# Fitting a helical minibinder to UPF0237 protein PAE3582

The starting design is a 65-residue minibinder with two helices, and it has no reliably predicted seat on its target, UPF0237 protein PAE3582. Structures and changes in binding alike come from computational prediction, and none is measured at the bench.

Target sequence: MELAVVSVLGADRVGIVAGISSVLAKHNVNIVDISQTVVQNIFSMVMIVDISKADVDISQLRRELEEEGKRLGVMVAVYHIDVFKYMQRI

Starting binder sequence: MTFDELLKEFDEFFEKAYKKIMEKAKGKSPEEQERYAKTFKKTYLIQLKELFKLKKLLEKAEEEN

Folding the sequences together gives this model.
Amino acid sequence: MELAVVSVLGADRVGIVAGISSVLAKHNVNIVDISQTVVQNIFSMVMIVDISKADVDISQLRRELEEEGKRLGVMVAVYHIDVFKYMQRI
Amino acid sequence: MTFDELLKEFDEFFEKAYKKIMEKAKGKSPEEQERYAKTFKKTYLIQLKELFKLKKLLEKAEEEN
Repeated sequence: MELAVVSVLGADRVGIVAGISSVLAKHNVNIVDISQTVVQNIFSMVMIVDISKADVDISQLRRELEEEGKRLGVMVAVYHIDVFKYMQRI
Repeated sequence: MTFDELLKEFDEFFEKAYKKIMEKAKGKSPEEQERYAKTFKKTYLIQLKELFKLKKLLEKAEEEN
């Protein structure tokens, strides 16, 4: 399992979740966990995603997610988790 | 990246967003500015909580106490 974190912040508007999720689905990225809230027009979302079957590398995925964020008027960050640092059975 | 490196970048991301949001709030009443700050703190804690759920998953994979 290869994991990444997608963090989204900005002014709330229609289509933020749909837009971000569409980029993930386009690249075969599965959503493992999602937490979102909207308070006083501030949209906040964090996703744990599985990129083990993704058809693009993490750099390309990050770029496309950041571009979609710009289109939606929200800030997006993507963090790749190095799972191998937590395993010693190589 | 390690989990500690992730937390540092996560904190930097939230600091940038905080400055942007509070800059947008400068023309608003003191009560509205306080609500923006409280909302931002809440969203930070919600996202931080999710990151620590991830940390627990990674620790189980290591099988170290």

Each candidate carries one or more edits to the parent, the best design so far, and is compared with it. Edits always refer to the binder.

## Helix 2 and the target's strands

The first candidate carries T43→L and is predicted to improve binding greatly. With threonine at this helix 2 position, the placement is too uncertain to assign contacts. With leucine, the binder settles, and the new side chain rests against V39, I42 and S44 in the target's strands. Leucine is larger and more hydrophobic than threonine and is also more at home in a helix, so it probably fills a largely nonpolar patch while steadying the helix that presents it. This candidate becomes the parent.

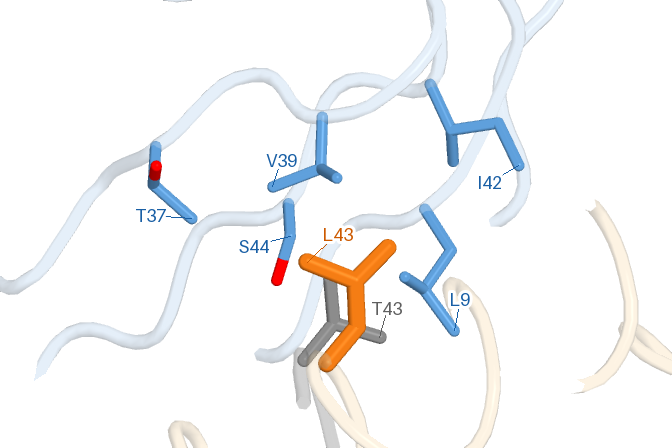
T43→L beside target L9, T37, V39, I42 and S44, with the old side chain in gray, the new one in orange and target residues in blue. Dashes in these pictures mark polar contacts in a single prediction; the description keeps to bonds found in a majority of the models.

Y36→G, earlier in the same helix, is predicted to impair binding. The parent's tyrosine lies against target I42, whereas glycine keeps no lasting contact. Binder R35 picks up a contact with target Q40, but this apparently does not compensate. Both the uncovering of a hydrophobic side chain and glycine's tendency to loosen helices could contribute, and the parent keeps Y36.

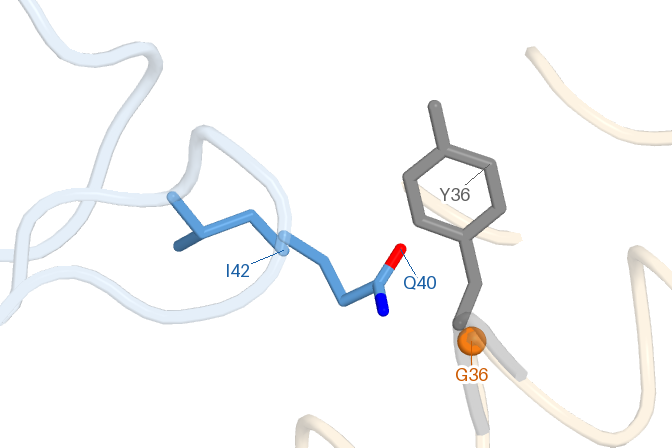
Y36→G with target Q40 and I42.

The pair E9→G + Y36→T is also predicted to impair binding. In helix 1, the contact between E9 and target Y79 gives way to a hydrogen bond from the glycine backbone. T36 loses target I42, and binder R35 again meets target Q40. The two edits cannot be separated here, but both replacements of Y36 fit the idea that a large side chain is needed to reach I42. Neither edit is kept.

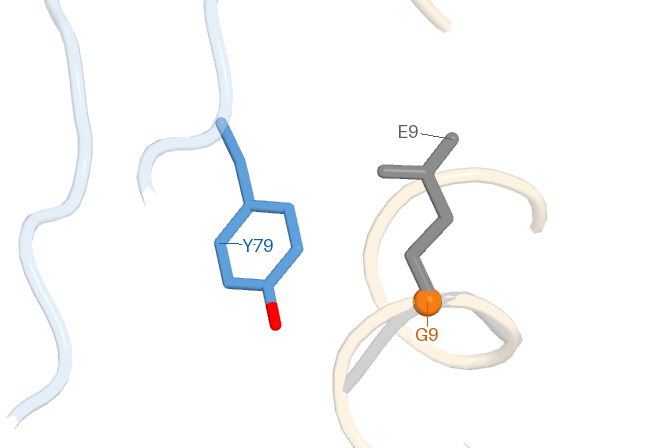
E9→G next to target Y79.

## Around target D33

With E5→Q + K53→H, predicted binding is essentially unchanged. Binder position 5 has no stable contact with the target as either glutamate or glutamine. Binder K53 forms a salt bridge to target D33, and histidine replaces it with a hydrogen bond to the same residue. One polar interaction seems able to stand in for the other, and the parent stays as it is.

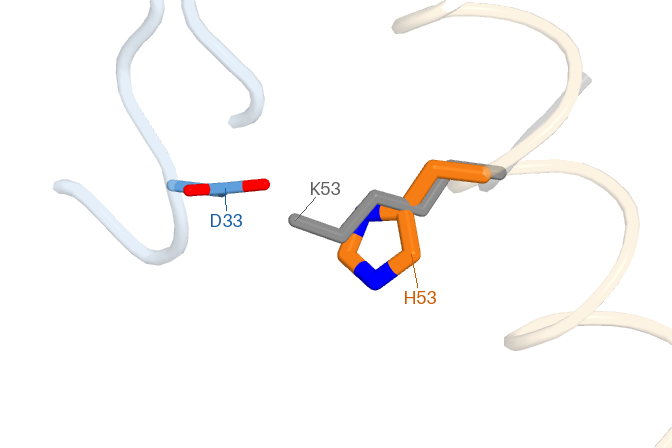
K53→H opposite target D33.

I21→Y + E50→T likewise leaves predicted binding about level. Binder I21 only grazes target I42, while tyrosine lies against target G10 and hydrogen bonds to the backbone of A11. At binder position 50, threonine preserves the contacts with target V46 and I48 and removes a negative charge close to target D33. Both changes look chemically reasonable, so the contacts do not explain the lack of gain. The pair is not carried forward.

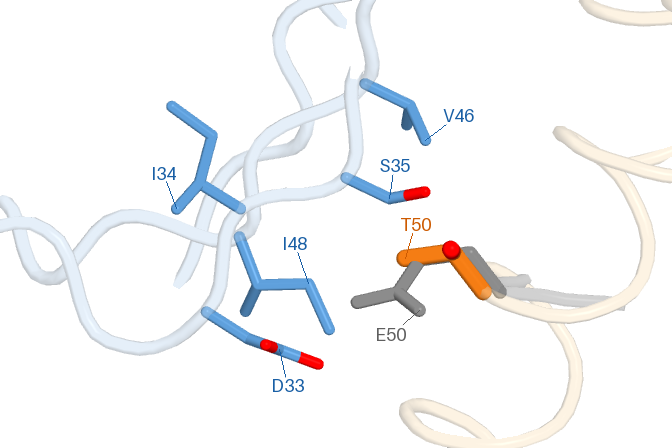
E50→T among target D33, S35, V46 and I48.

## The hydrophobic center

L43→R is predicted to impair binding severely. Leucine sits against target V39, I42 and S44, but with arginine the binder no longer has a dependable placement. A long, charged side chain is costly to bury without a compensating partner, which is the likely difficulty here. Together with the starting threonine, this result suggests that the site prefers a nonpolar residue. L43 stays.

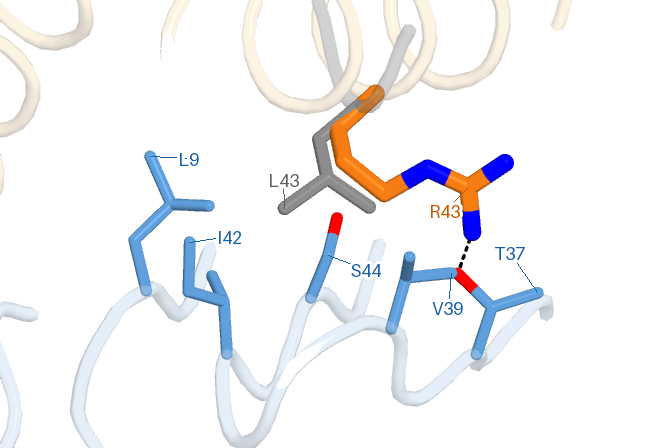
L43→R with target L9, T37, V39, I42 and S44.

In helix 1, the single edit F14→S is predicted to impair binding by a wide margin. The phenylalanine ring covers target L9, and serine makes no persistent contact in its place. Binder Q47 now touches L9, but binder F10 loses target Y79. The effect thus spreads beyond the edited position, suggesting that F14 helps position helix 1 as well as supplying hydrophobic surface. The edit is discarded.

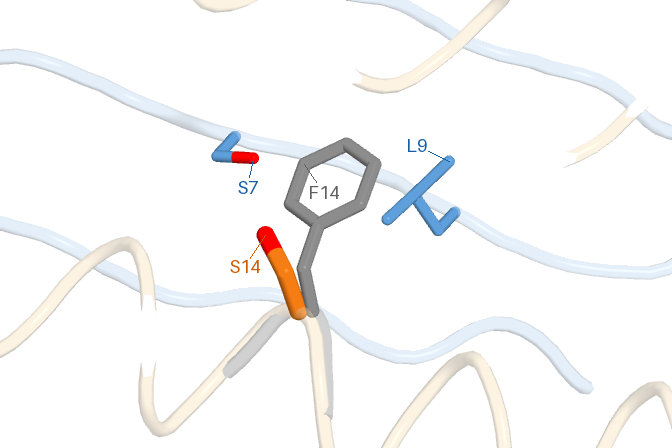
F14→S near target S7 and L9.

The next candidate combines F13→Q + K42→S + L51→A and is predicted to impair binding sharply. In the parent, F13 spans target S7, L9, M75, V76 and A77, L51 meets target V5, and K42 has no regular partner on the target. The edited binder cannot be placed with confidence. Exchanging the broadly engaged ring for a polar amide is a plausible cause, although the other edits may share responsibility. All three are dropped.

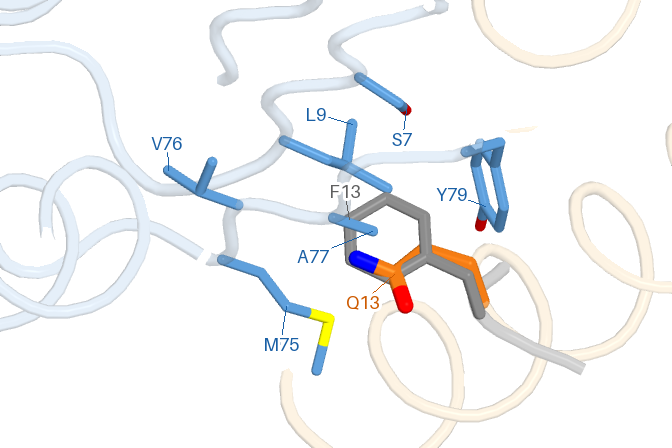
F13→Q amid target S7, L9, M75, V76 and A77.

M1→Y + F14→D is also predicted to impair binding strongly. The parent's M1 makes a backbone-to-backbone hydrogen bond with target H80, and its F14 covers target L9; the candidate has no settled position from which to read contacts. Tyrosine could in principle make the same backbone bond, whereas aspartate brings a charge to a hydrophobic contact. Given the result for F14→S, position 14 is the likelier source of the loss. The parent is retained.

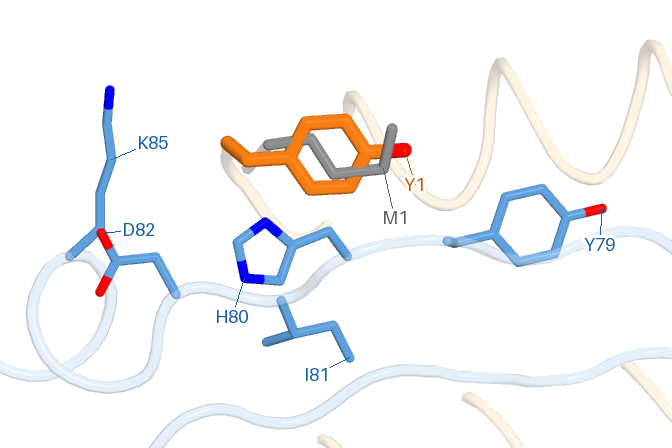
M1→Y beside target Y79, H80, I81 and K85.

## The ends of the interface

Near the binder's C-terminus, L58→V + E62→K makes no appreciable difference to predicted binding. Position 58 shifts from target I81 and Y86 to Y86 and M87. Position 62 leaves Y86 for M87, touching it and hydrogen bonding to its backbone, while binder F3 gains a contact with Y86. This region appears to accept alternative arrangements of similar worth, and the edits are not adopted.

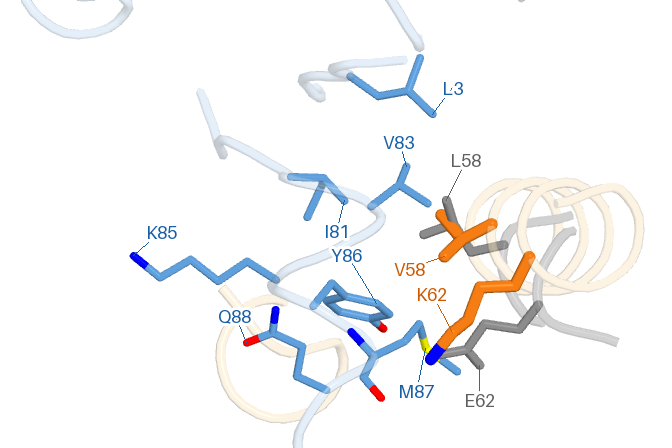
L58→V + E62→K with target I81, V83, Y86 and M87.

M1→S + I21→F is predicted to improve binding. Where isoleucine only brushes target I42, phenylalanine lies against both G10 and I42. At the binder's N-terminus, S1 gives up the backbone hydrogen bond to target H80, while its neighbor T2 gains contacts with target I81 and Y86. The ring's longer reach is an appealing explanation, but the rearranged terminus may also matter, and the earlier candidate with tyrosine at 21 shows no gain. Both edits pass into the new parent.

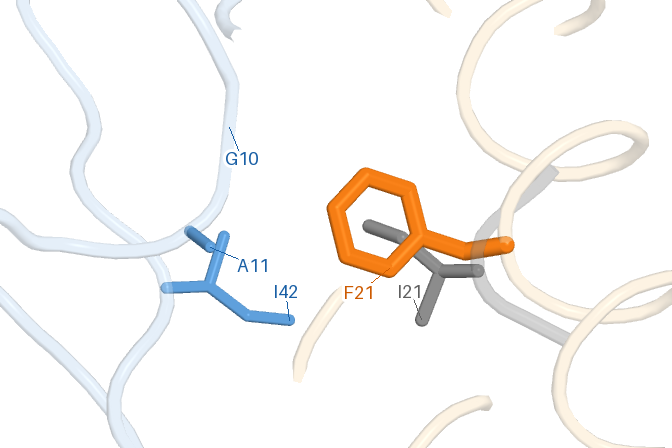
I21→F alongside target G10, A11 and I42.

Together, L54→A + E59→L + A61→Q are predicted to improve binding further. Binder A54 keeps target I48 but lets go of I81. L59 has no lasting contact where glutamate skimmed target Y86, and Q61 rests on target M1 where alanine only just reached M87.

Contacts also shift farther away. Binder A17, F21 and K53 gain target L9, A11 and I48, respectively, while binder T2 loses I81 and Y86 and binder L43 loses V39. A smaller residue at 54 may let the helices settle differently on the strands, although no edit is tested alone. The candidate becomes the parent with all three.

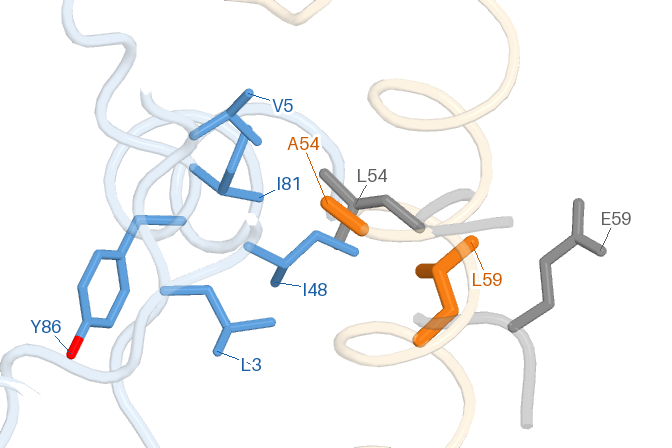
L54→A + E59→L near target L3, V5, I48, I81 and Y86.

## Across the face of the strands

L6→E + T39→Y + Q47→W is predicted to impair binding drastically. In the parent, L6 leans on target Y79 and T39 on target V39 and Q40. Binder Q47 touches target V46 and hydrogen bonds to S7, S44 and the backbones of V8 and M45. After the edits, no reliable binding arrangement remains. A glutamine amide can both donate and accept hydrogen bonds, and bulky tryptophan is unlikely to reproduce that network. The new charge at 6 and the larger residue at 39 could also interfere, and none of the edits is kept.

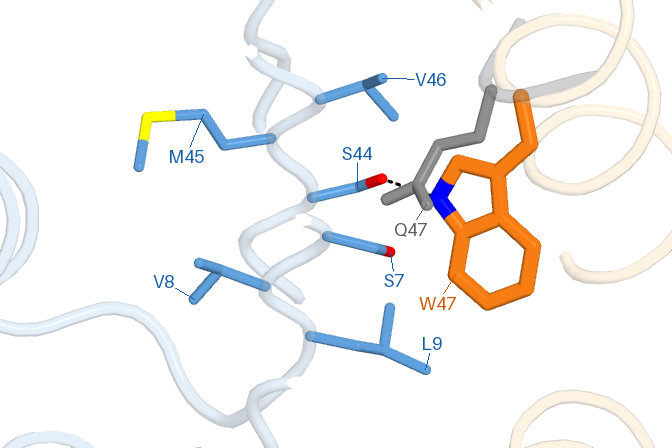
Q47→W among target S7, V8, S44, M45 and V46.

For K16→Y + L51→F, predicted binding holds about steady. Tyrosine contacts target M75 as lysine does, and phenylalanine extends position 51 from target V5 to Y79 and I81 as well. Binder E50, K55 and L57 gain target D33, V83 and L3, respectively, but binder F13 loses S7 and F21 loses A11. The larger rings seem to be accommodated, with gains in one region perhaps offset in another. The parent is unchanged.

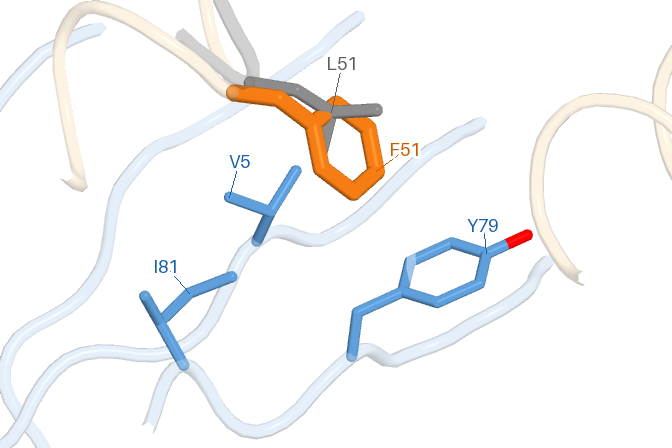
L51→F with target V5, Y79 and I81.

## The patches around target I42 and L9

F21→Y + F40→I is predicted to be roughly neutral. Y21 keeps target I42 but lacks the parent's contacts with G10 and A11, and I40 makes only glancing contact with I42, which F40 covers. Binder L43 gains target L9 and V39, and binder I46 gains T37. Meanwhile, binder K16, A17 and Y36 lose target M75, L9 and I42, respectively. This looks like a redistribution of packing without net benefit, and both phenylalanines stay.

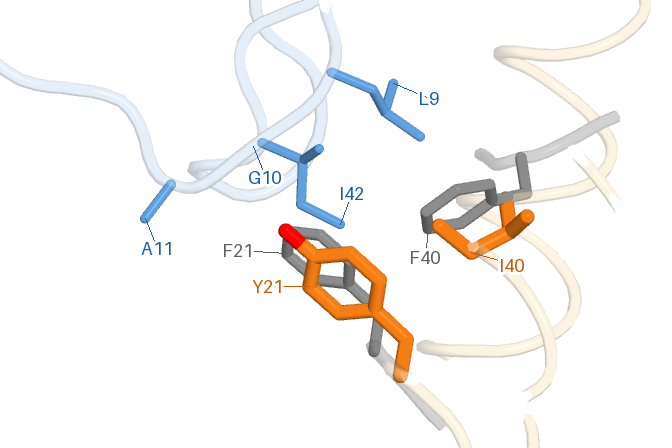
F21→Y + F40→I around target L9, G10, A11 and I42.

The combination L6→Y + F14→S is predicted to impair binding heavily. The parent's L6 and F14 contact target Y79 and L9, respectively, while the candidate's placement is too uncertain to describe. F14→S alone is already very damaging in an earlier parent, so this says little about tyrosine at 6 except that it does not rescue the loss. Both edits are set aside.

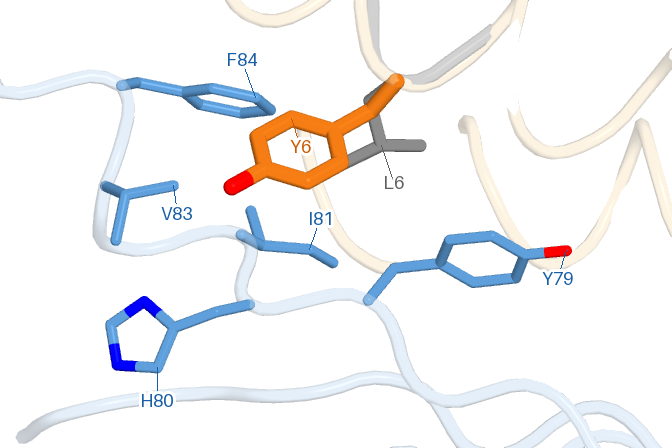
L6→Y near target Y79, H80, I81, V83 and F84.

## The C-terminal half of helix 2

E50→T + L58→A is predicted to improve binding. Threonine again preserves contact with target V46 and I48 while removing the like charge near D33. Binder L58 rests on target I81 and K85 in this parent; alanine only lightly touches L3, I81 and V83, and binder E62 gains a contact with V83. Relief of charge repulsion may help, but E50→T gives no net gain when paired earlier with I21→Y. The benefit may therefore depend on the smaller residue at 58 or on the edits adopted in between. Both edits are carried forward.

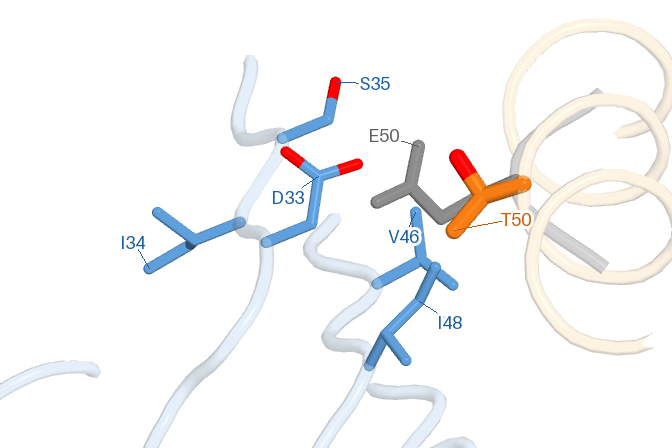
E50→T beside target D33, S35, V46 and I48.

L6→P + L51→V + A58→S is predicted to impair binding. Proline loses leucine's contact with target Y79 and merely skims V83, F84 and M87. Binder position 51 leaves target V5 and Y79 for F84, while S58 settles against target I81. Proline can distort a helix and valine has less reach than leucine, so poorer coverage of the strands is a reasonable reading, though the edits are not separated. The parent stands.

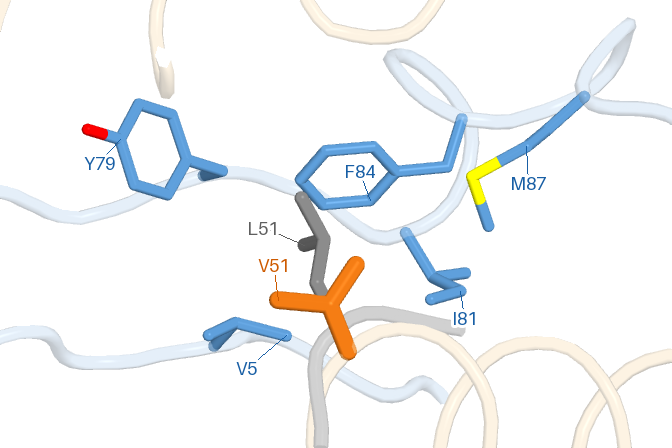
L51→V with target V5, Y79, I81, F84 and M87.

## The whole interface

The best design overall is the candidate that introduces E50→T + L58→A. Relative to the start, it carries M1→S + I21→F + T43→L + E50→T + L54→A + L58→A + E59→L + A61→Q. This set is predicted to improve binding greatly, and the interface is modelled with confidence.

Final binder sequence: STFDELLKEFDEFFEKAYKKFMEKAKGKSPEEQERYAKTFKKLYLIQLKTLFKAKKLALKQEEEN

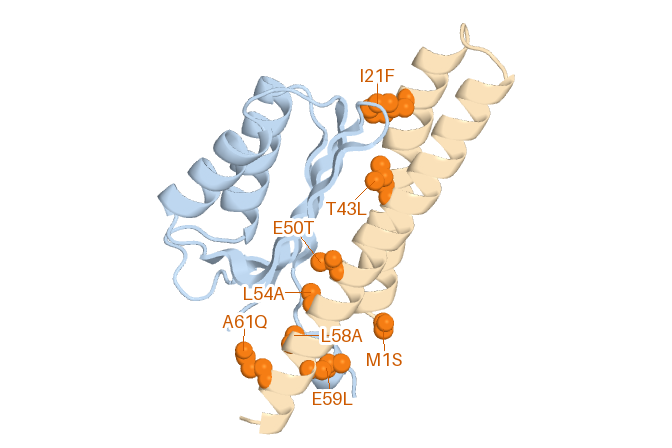
The final complex, with the target in pale blue, the binder in pale orange and side chains that differ from the start as orange spheres.

The predictions favor a binder that covers this target's strands with hydrophobic side chains. The clearest evidence comes from single edits, which support leucine at binder position 43 against target I42 and S44, phenylalanine at 14 over target L9, and tyrosine at 36 beside target I42. Combined edits give less direct support to binder F13 across the patch from target L9 to A77, F21 near target G10 and A11, and leucines at 6 and 51 around target Y79 and V5.

Polar residues are favored where they have partners. Binder Q47 hydrogen bonds to the target's strands, and position 53 appears able to meet target D33 with either lysine or histidine. Nearby, the best-scoring design has an uncharged threonine at 50, small alanines at 54 and 58, and a glutamine at 61 that reaches target M1, although their separate contributions remain unresolved.

The predictions argue against charged or small polar residues at binder positions 14 and 43 and against trimming position 36. More tentatively, they disfavor a polar residue at 13, a bulky ring at 47, and a charge or proline at 6. Extra contacts do not by themselves improve predicted binding, so added bulk is best judged by whether the rest of the interface stays seated.